A tryptophan on a helix is the landmark of this site, which extends across a loop to a glutamate-rich sheet. The target was a bacterial protein containing a HicB-like antitoxin domain, and the binder was a helical minibinder of 64 residues. Nothing here was made or assayed; all structures and binding effects are predictions.

Target sequence: MGKTRAYKVIFEPAEEGGYTVYVPSLPGCISEGDTYEEALANVKEAIKGWIEVSEQFGDEIPQSDVIVDVVEISLSDEQTA

Starting binder: PPFFLSRSARRIVRLAQRLNPRVRGKKMESAEELLRLAIEAYRAGDREAFHFYLNLYYFVIRRQ

Predicted starting complex, target first:
Amino acid sequence: MGKTRAYKVIFEPAEEGGYTVYVPSLPGCISEGDTYEEALANVKEAIKGWIEVSEQFGDEIPQSDVIVDVVEISLSDEQTA
Amino acid sequence: PPFFLSRSARRIVRLAQRLNPRVRGKKMESAEELLRLAIEAYRAGDREAFHFYLNLYYFVIRRQ
Repeated sequence: MGKTRAYKVIFEPAEEGGYTVYVPSLPGCISEGDTYEEALANVKEAIKGWIEVSEQFGDEIPQSDVIVDVVEISLSDEQTA
Repeated sequence: PPFFLSRSARRIVRLAQRLNPRVRGKKMESAEELLRLAIEAYRAGDREAFHFYLNLYYFVIRRQ
């Protein structure tokens, strides 16, 4: 194990209930759970495994460089000519 | 019970296919198939698909 890093994760409600979670900076690092807390615990395990496997192959560990922002838009009536 | 029948499997497969179109159309019916797909992806140099299949394999064996 090399370094400890913080990674941004994306939670999405699943159609069947529960959540899916993925890690944008670690391609293929995905998880799920029946609750938010379960999915969070599972993605932490997935991140650890992803890093361990990557290190065994001598690959460089990606750093989290994802930016999350909030954008406001207006959906009022469009003016047509 | 086979992994592909569980709601956990449906969640994971659906997400995987959305994030990586290259895994679409692959038969993911068992842990053995997932491991074979991971090895094939590794041999092909497809590191992203390798991680997807290995992650799915890990989920399947942990839940059986």

Each mutant was compared with the parent sequence, meaning the best design at that point. Changes always refer to the binder.

## Mutant 1

The first pair was p.Ala16Leu + p.His51Gln. Ala16, in helix 1, grazed target Ile30, while His51, in helix 3, lay against target Trp50, Val53 and Ser54. With these in place, the target was predicted to be engaged far worse than by the parent sequence. No reliable pose emerged to show why.

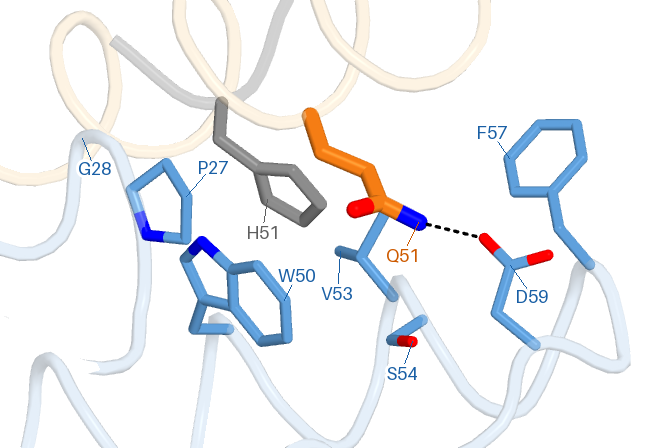
The p.His51Gln site near target Trp50, Val53 and Ser54, with the old side chain gray, the new one orange and target residues blue. Here and below, any dashes link polar atoms that lie close in one sampled model; the text counts only contacts that most of the models share.

## Mutant 2

In p.His51Gln + p.Arg63His, the same histidine change accompanied replacement of an arginine that paired with target Glu32. The computed outcome was a large loss. The binder could not be placed with confidence, so neither change could be singled out.

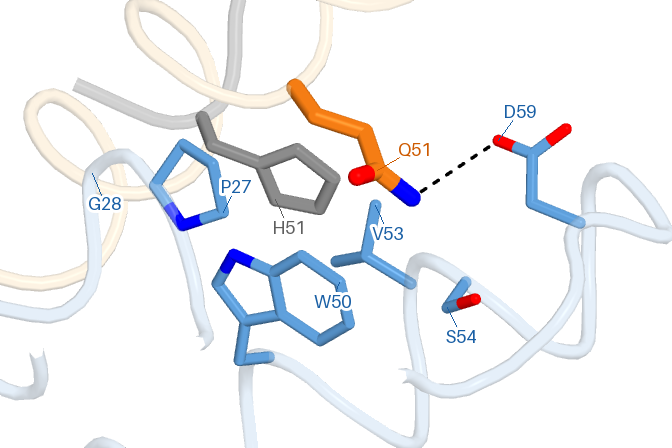
The p.His51Gln site beside target Pro27, Trp50 and Val53.

## Mutant 3

Next, p.Ala16Leu + p.Phe50Leu enlarged the alanine near target Ile30 and shrank a phenylalanine resting on target Val53 and Phe57. Predicted binding was much weaker than for the parent sequence. The pose was again uncertain, leaving the cause open.

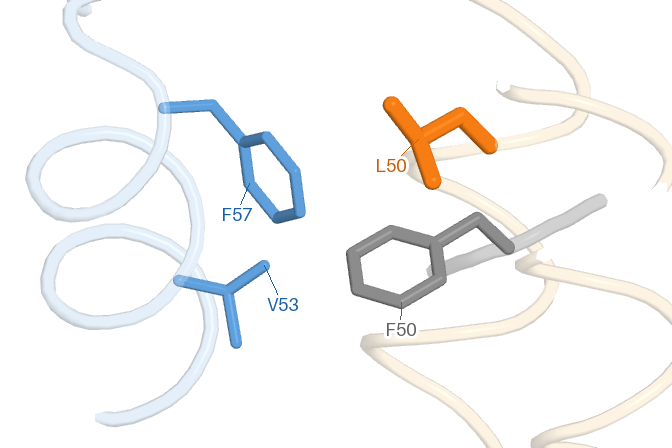
The p.Phe50Leu site with target Val53 and Phe57.

## Mutant 4

Then came p.Arg11Leu + p.Asn55Leu. Arg11 lay across target Ala14, Thr20 and Glu32, hydrogen-bonded to the Gly17 backbone and formed salt bridges with Glu32 and Asp34. Asn55 only brushed target Gly28 and Ala46. Expected binding was lower. There was no dependable pose, but leucine cannot supply arginine's charge or hydrogen bonds, which may have mattered.

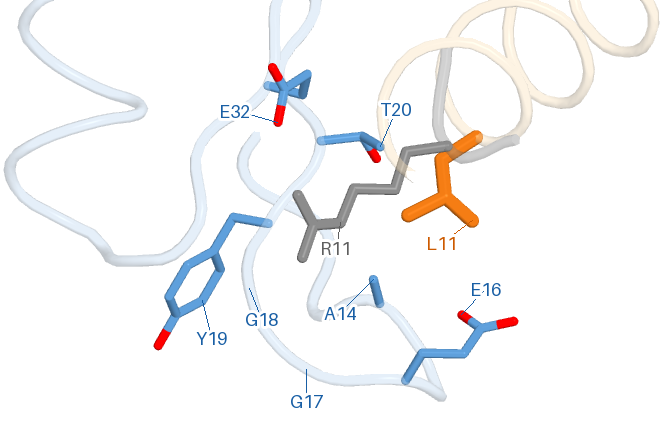
The p.Arg11Leu site among target Ala14, Gly17, Thr20 and Glu32.

## Mutant 5

With p.Arg11Lys + p.Asn55Trp, those same two residues became a lysine and a bulky aromatic. The modelled target was engaged worse than by the parent sequence, and no clear pose formed. Lysine keeps the charge, so perhaps arginine's branched tip mattered, or perhaps position 55 disliked larger hydrophobes.

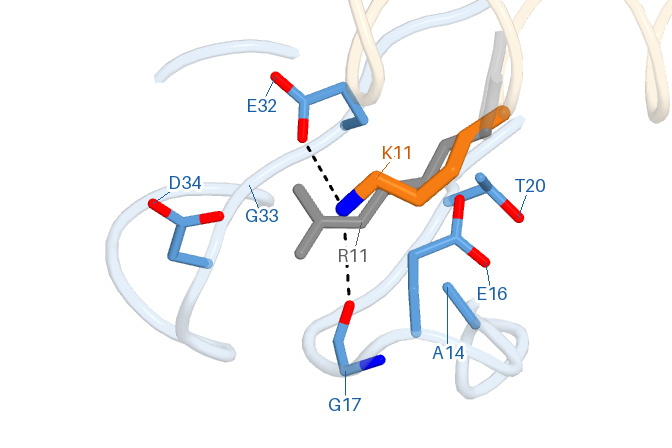
The p.Arg11Lys site with target Gly17, Glu32 and Asp34.

## Mutant 6

In p.Ser8Thr + p.Arg18Asn, the serine had hydrogen-bonded to target Glu32 and the arginine had paired with target Glu12. The predicted result was a loss. The pose was unresolved, though a short, neutral asparagine could not have kept that salt bridge.

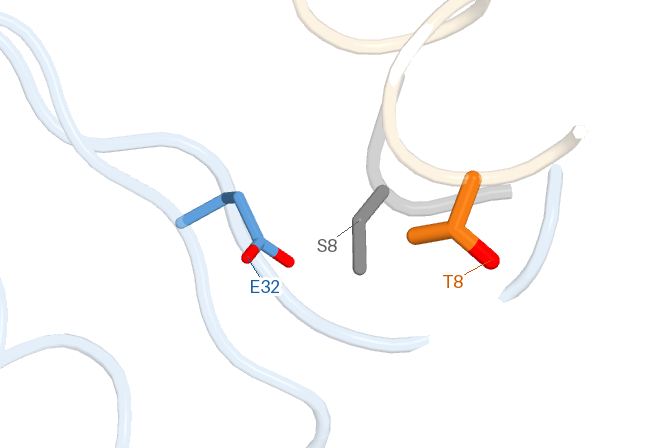
The p.Ser8Thr site beside target Glu32, with the mutant overlaid on the parent pose.

## Mutant 7

Both changes in p.Phe52Ser + p.Tyr58Arg removed aromatics from helix 3. Phe52 sat on target Gly28, and Tyr58 had no consistent partner. Predicted binding was stronger than for the parent sequence, and both were carried forward.

Ser52 only skimmed target Gly28, while Arg58 lay over target Gly49 and formed a salt bridge with Glu52. Glycine leaves room on a helix for a long side chain, so Arg58 plausibly helped, though losing the phenylalanine's bulk may also have contributed.

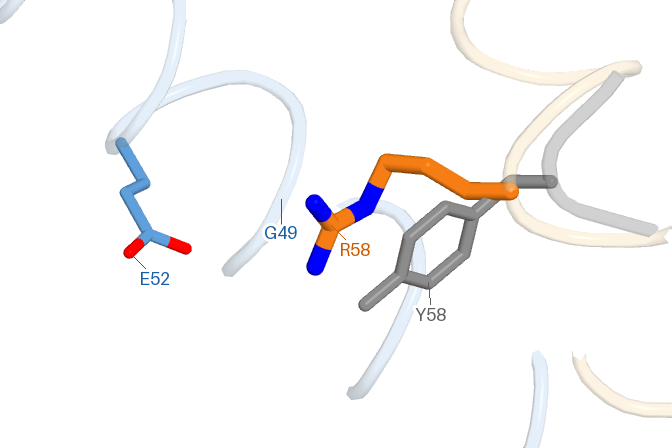
The p.Tyr58Arg site with target Gly49 and Glu52.

## Mutant 8

The pair p.Tyr42Ala + p.Glu48Gln altered a helix 2 tyrosine touching target Phe57 and a helix 3 glutamate touching target Pro27. Computed binding was lower. Gln48 kept its contact, but Ala42 no longer reached the target, and binder Phe59 left target Ser31. Lost aromatic packing seemed the likelier cause.

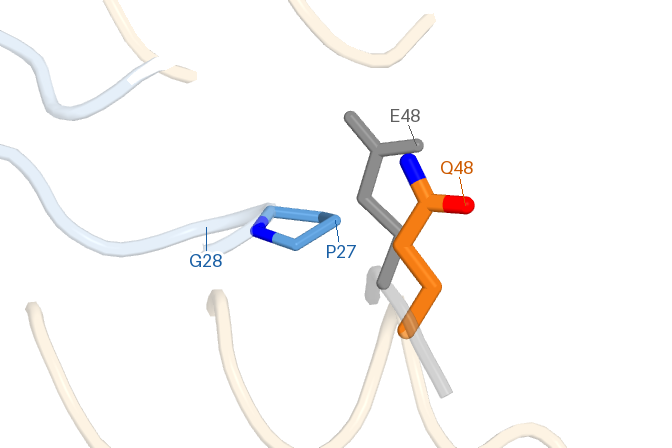
The p.Glu48Gln site with target Pro27 and Gly28.

## Mutant 9

Two earlier changes met in p.Phe50Leu + p.His51Gln. Phe50 covered target Val53 and Phe57, while His51 now hydrogen-bonded to target Trp50 and also touched Ser54. The target was predicted to be engaged better than by the parent sequence, so both were kept.

Leu50 retained target Phe57. Gln51 hydrogen-bonded to the backbone of target Trp50 and nestled against that residue and Val53. Binder Asn55 settled onto target Gly28 and Cys29, although helix 1 gave up some contacts with target Glu16 and Asp34. Replacing rigid rings with flexible side chains may have seated helix 3 better. Both changes had appeared in losing mutants, so the benefit apparently depended on their pairing or on the new parent sequence.

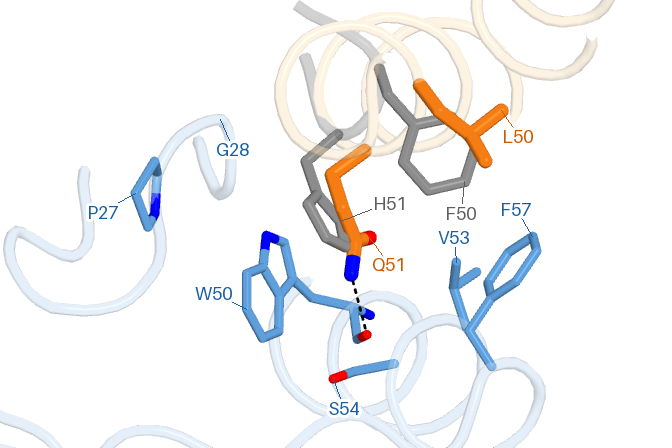
The p.Phe50Leu + p.His51Gln sites with target Trp50, Val53 and Phe57.

## Mutant 10

In p.Arg18Met + p.Arg47Lys, Arg18 had paired with target Glu12, while Arg47 had paired with target Asp59 and leaned on Phe57. The modelled outcome was a large loss. Met18 found no lasting partner, Lys47 kept its salt bridge but left target Phe57, and binder Arg11 lost its packing against target Glu32. As in mutant 6, removing the charge at position 18 was a reasonable suspect.

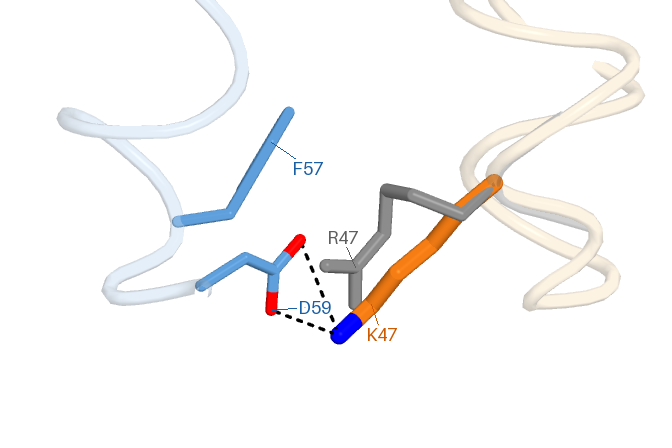
The p.Arg47Lys site with target Phe57 and Asp59.

## Mutant 11

Next was p.Arg11Glu + p.Arg58Tyr. Arg11 now bridged target Glu16 and Glu32, and Arg58 lay on target Gly49. Predicted binding was far weaker than for the parent sequence, with no trustworthy pose. A glutamate among glutamates would probably be repelled, and the tyrosine undid part of mutant 7.

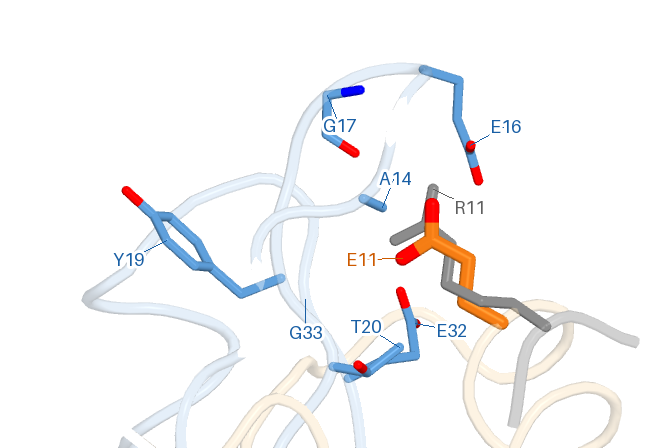
The p.Arg11Glu site near target Glu16 and Glu32, with the mutant overlaid on the parent pose.

## Mutant 12

With p.Ile12Phe + p.Ala16Met, two helix 1 residues grew. Ile12 sat against target Ile30 and Ser31, and Ala16 just reached Ile30. Expected binding was much lower. No firm pose emerged, but a rigid ring beside another enlarged side chain may have overcrowded that strand.

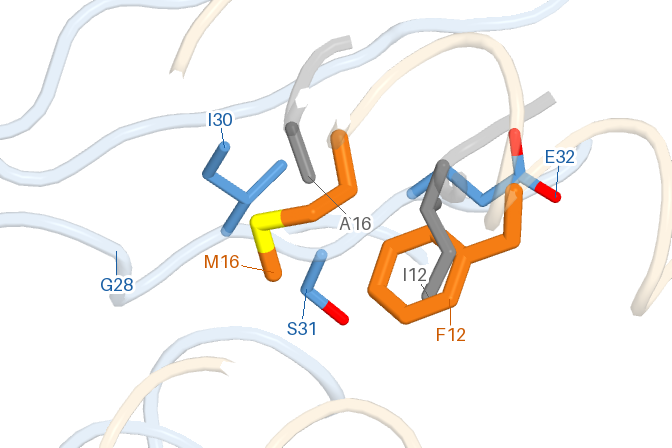
The p.Ile12Phe + p.Ala16Met sites with target Ile30, Ser31 and Glu32.

## Mutant 13

In p.Ala16Leu + p.Arg63His, the alanine still grazed target Ile30, and the arginine now paired with target Glu38. The target was predicted to be engaged better than by the parent sequence, and both changes were adopted.

Leu16 made full contact with target Ile30, while His63 merely brushed target Asn42. Binder Arg62 gained a salt bridge to target Glu45, Ser8 closed on target Glu32, and Leu15 moved from target Thr20 to Tyr22. Leucine plausibly filled a hydrophobic gap. Since both changes had featured in losses on the starting binder, the reworked helix 3 may have been a prerequisite.

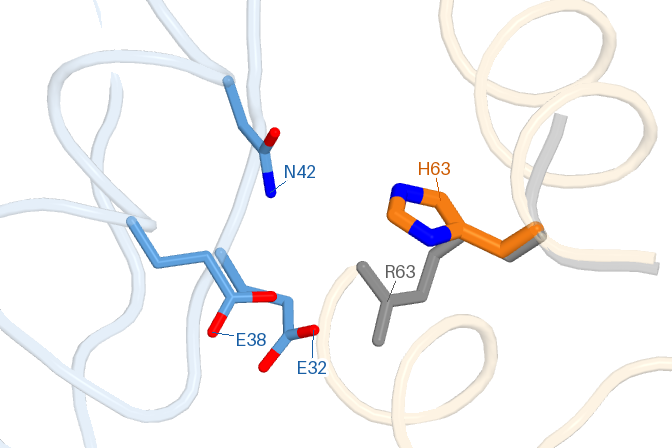
The p.Arg63His site with target Glu32, Glu38 and Asn42.

## Mutant 14

The pair p.Tyr42Phe + p.Arg43Glu changed the tyrosine on target Phe57 and a neighbor with no regular target contact. The computed outcome was essentially no change, and the parent sequence stayed. Phe42 kept the packing and Glu43 found no partner, suggesting that the hydroxyl was dispensable.

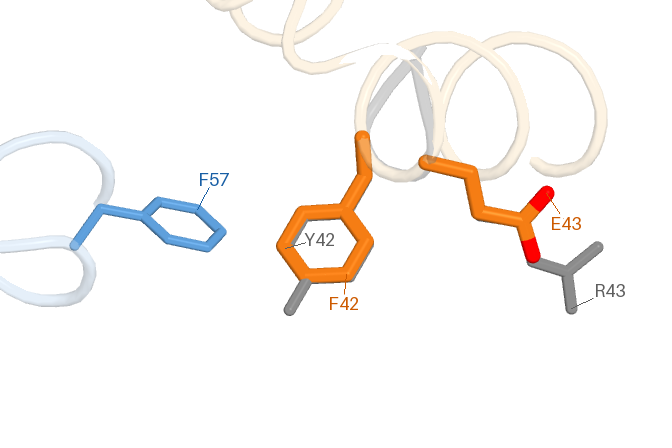
The p.Tyr42Phe + p.Arg43Glu sites with target Phe57.

## Mutant 15

In p.Leu16Pro + p.Leu50Lys, the original leucines rested on target Ile30 and Phe57, respectively. Predicted binding was much weaker than for the parent sequence, without a credible pose. Proline could have disrupted helix 1, and lysine put a charge at a hydrophobic contact.

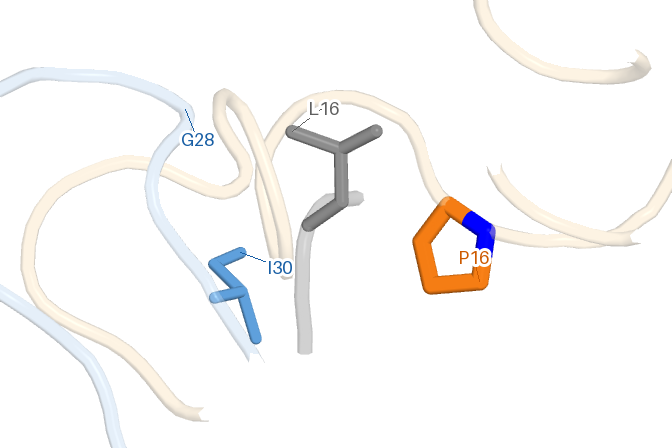
The p.Leu16Pro site near target Gly28 and Ile30, with the mutant overlaid on the parent pose.

## Mutant 16

In p.Arg7Leu + p.Gln51His, Arg7 had paired with target Glu16, and Gln51 had held the target's Trp50 backbone and touched Val53. Modelled binding was far lower. Leu7 touched target Glu16 without a salt bridge. His51 hydrogen-bonded to target Trp50 but no longer to its backbone, and binder Asn55 lost target Cys29. Either the missing charge or a shifted helix 3 could have been responsible.

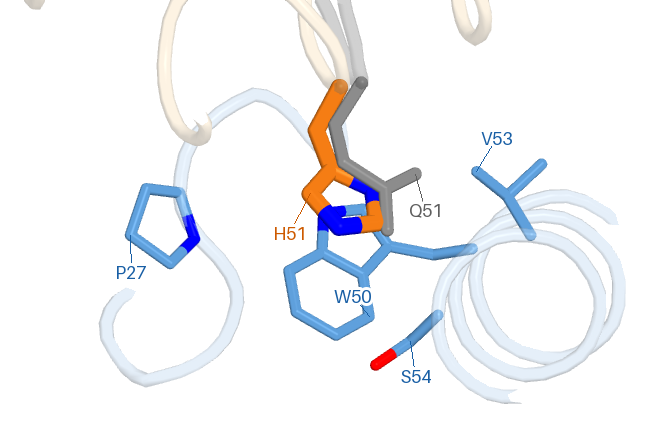
The p.Gln51His site with target Trp50, Val53 and Ser54.

## What the predictions favor

The best design was mutant 13, predicted to bind far better than the starting binder, with a confidently modelled interface. It carried p.Ala16Leu + p.Phe50Leu + p.His51Gln + p.Phe52Ser + p.Tyr58Arg + p.Arg63His.

Final binder: PPFFLSRSARRIVRLLQRLNPRVRGKKMESAEELLRLAIEAYRAGDREALQSYLNLYRFVIRHQ

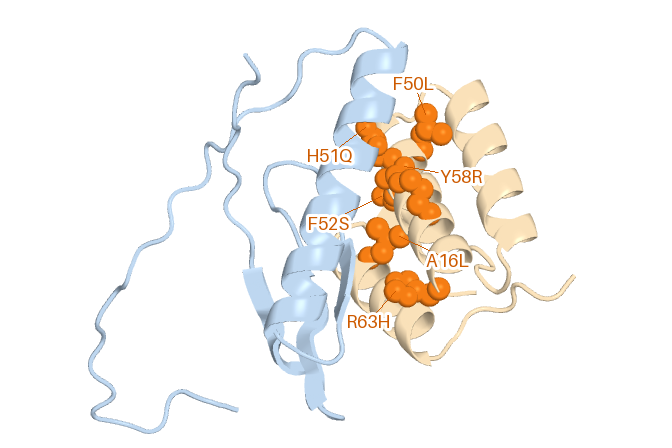
The final complex, with the target pale blue, the binder pale orange and side chains that differ from the start as orange spheres.

Because changes came in pairs, these preferences are inferences. On helix 1, the predictions favor arginines at 7, 11 and 18 facing target Glu16, Glu32 and Glu12, with Ser8 also bonding to Glu32. Aliphatic residues at 12, 15, 16 and 19 cover target Ile30 and Tyr22.

Target Phe57 appears to suit an aromatic at binder position 42, alongside Leu50 and Arg47, which also reaches target Asp59. With that leucine and a small residue at 52, the models favor Gln51 against target Trp50 and Asn55 bonding to the backbone of target Gly28 and Ile30. Binder Arg58 and Arg62 suit the acidic target helix around Gly49 and Glu45.

The predictions argue against removing or reversing the positive charges on helix 1, crowding target Ile30, introducing proline at 16, or putting alanine at 42 or lysine at 50. They also caution against discarding a change after one pairing, since several retained here first appeared in losing mutants.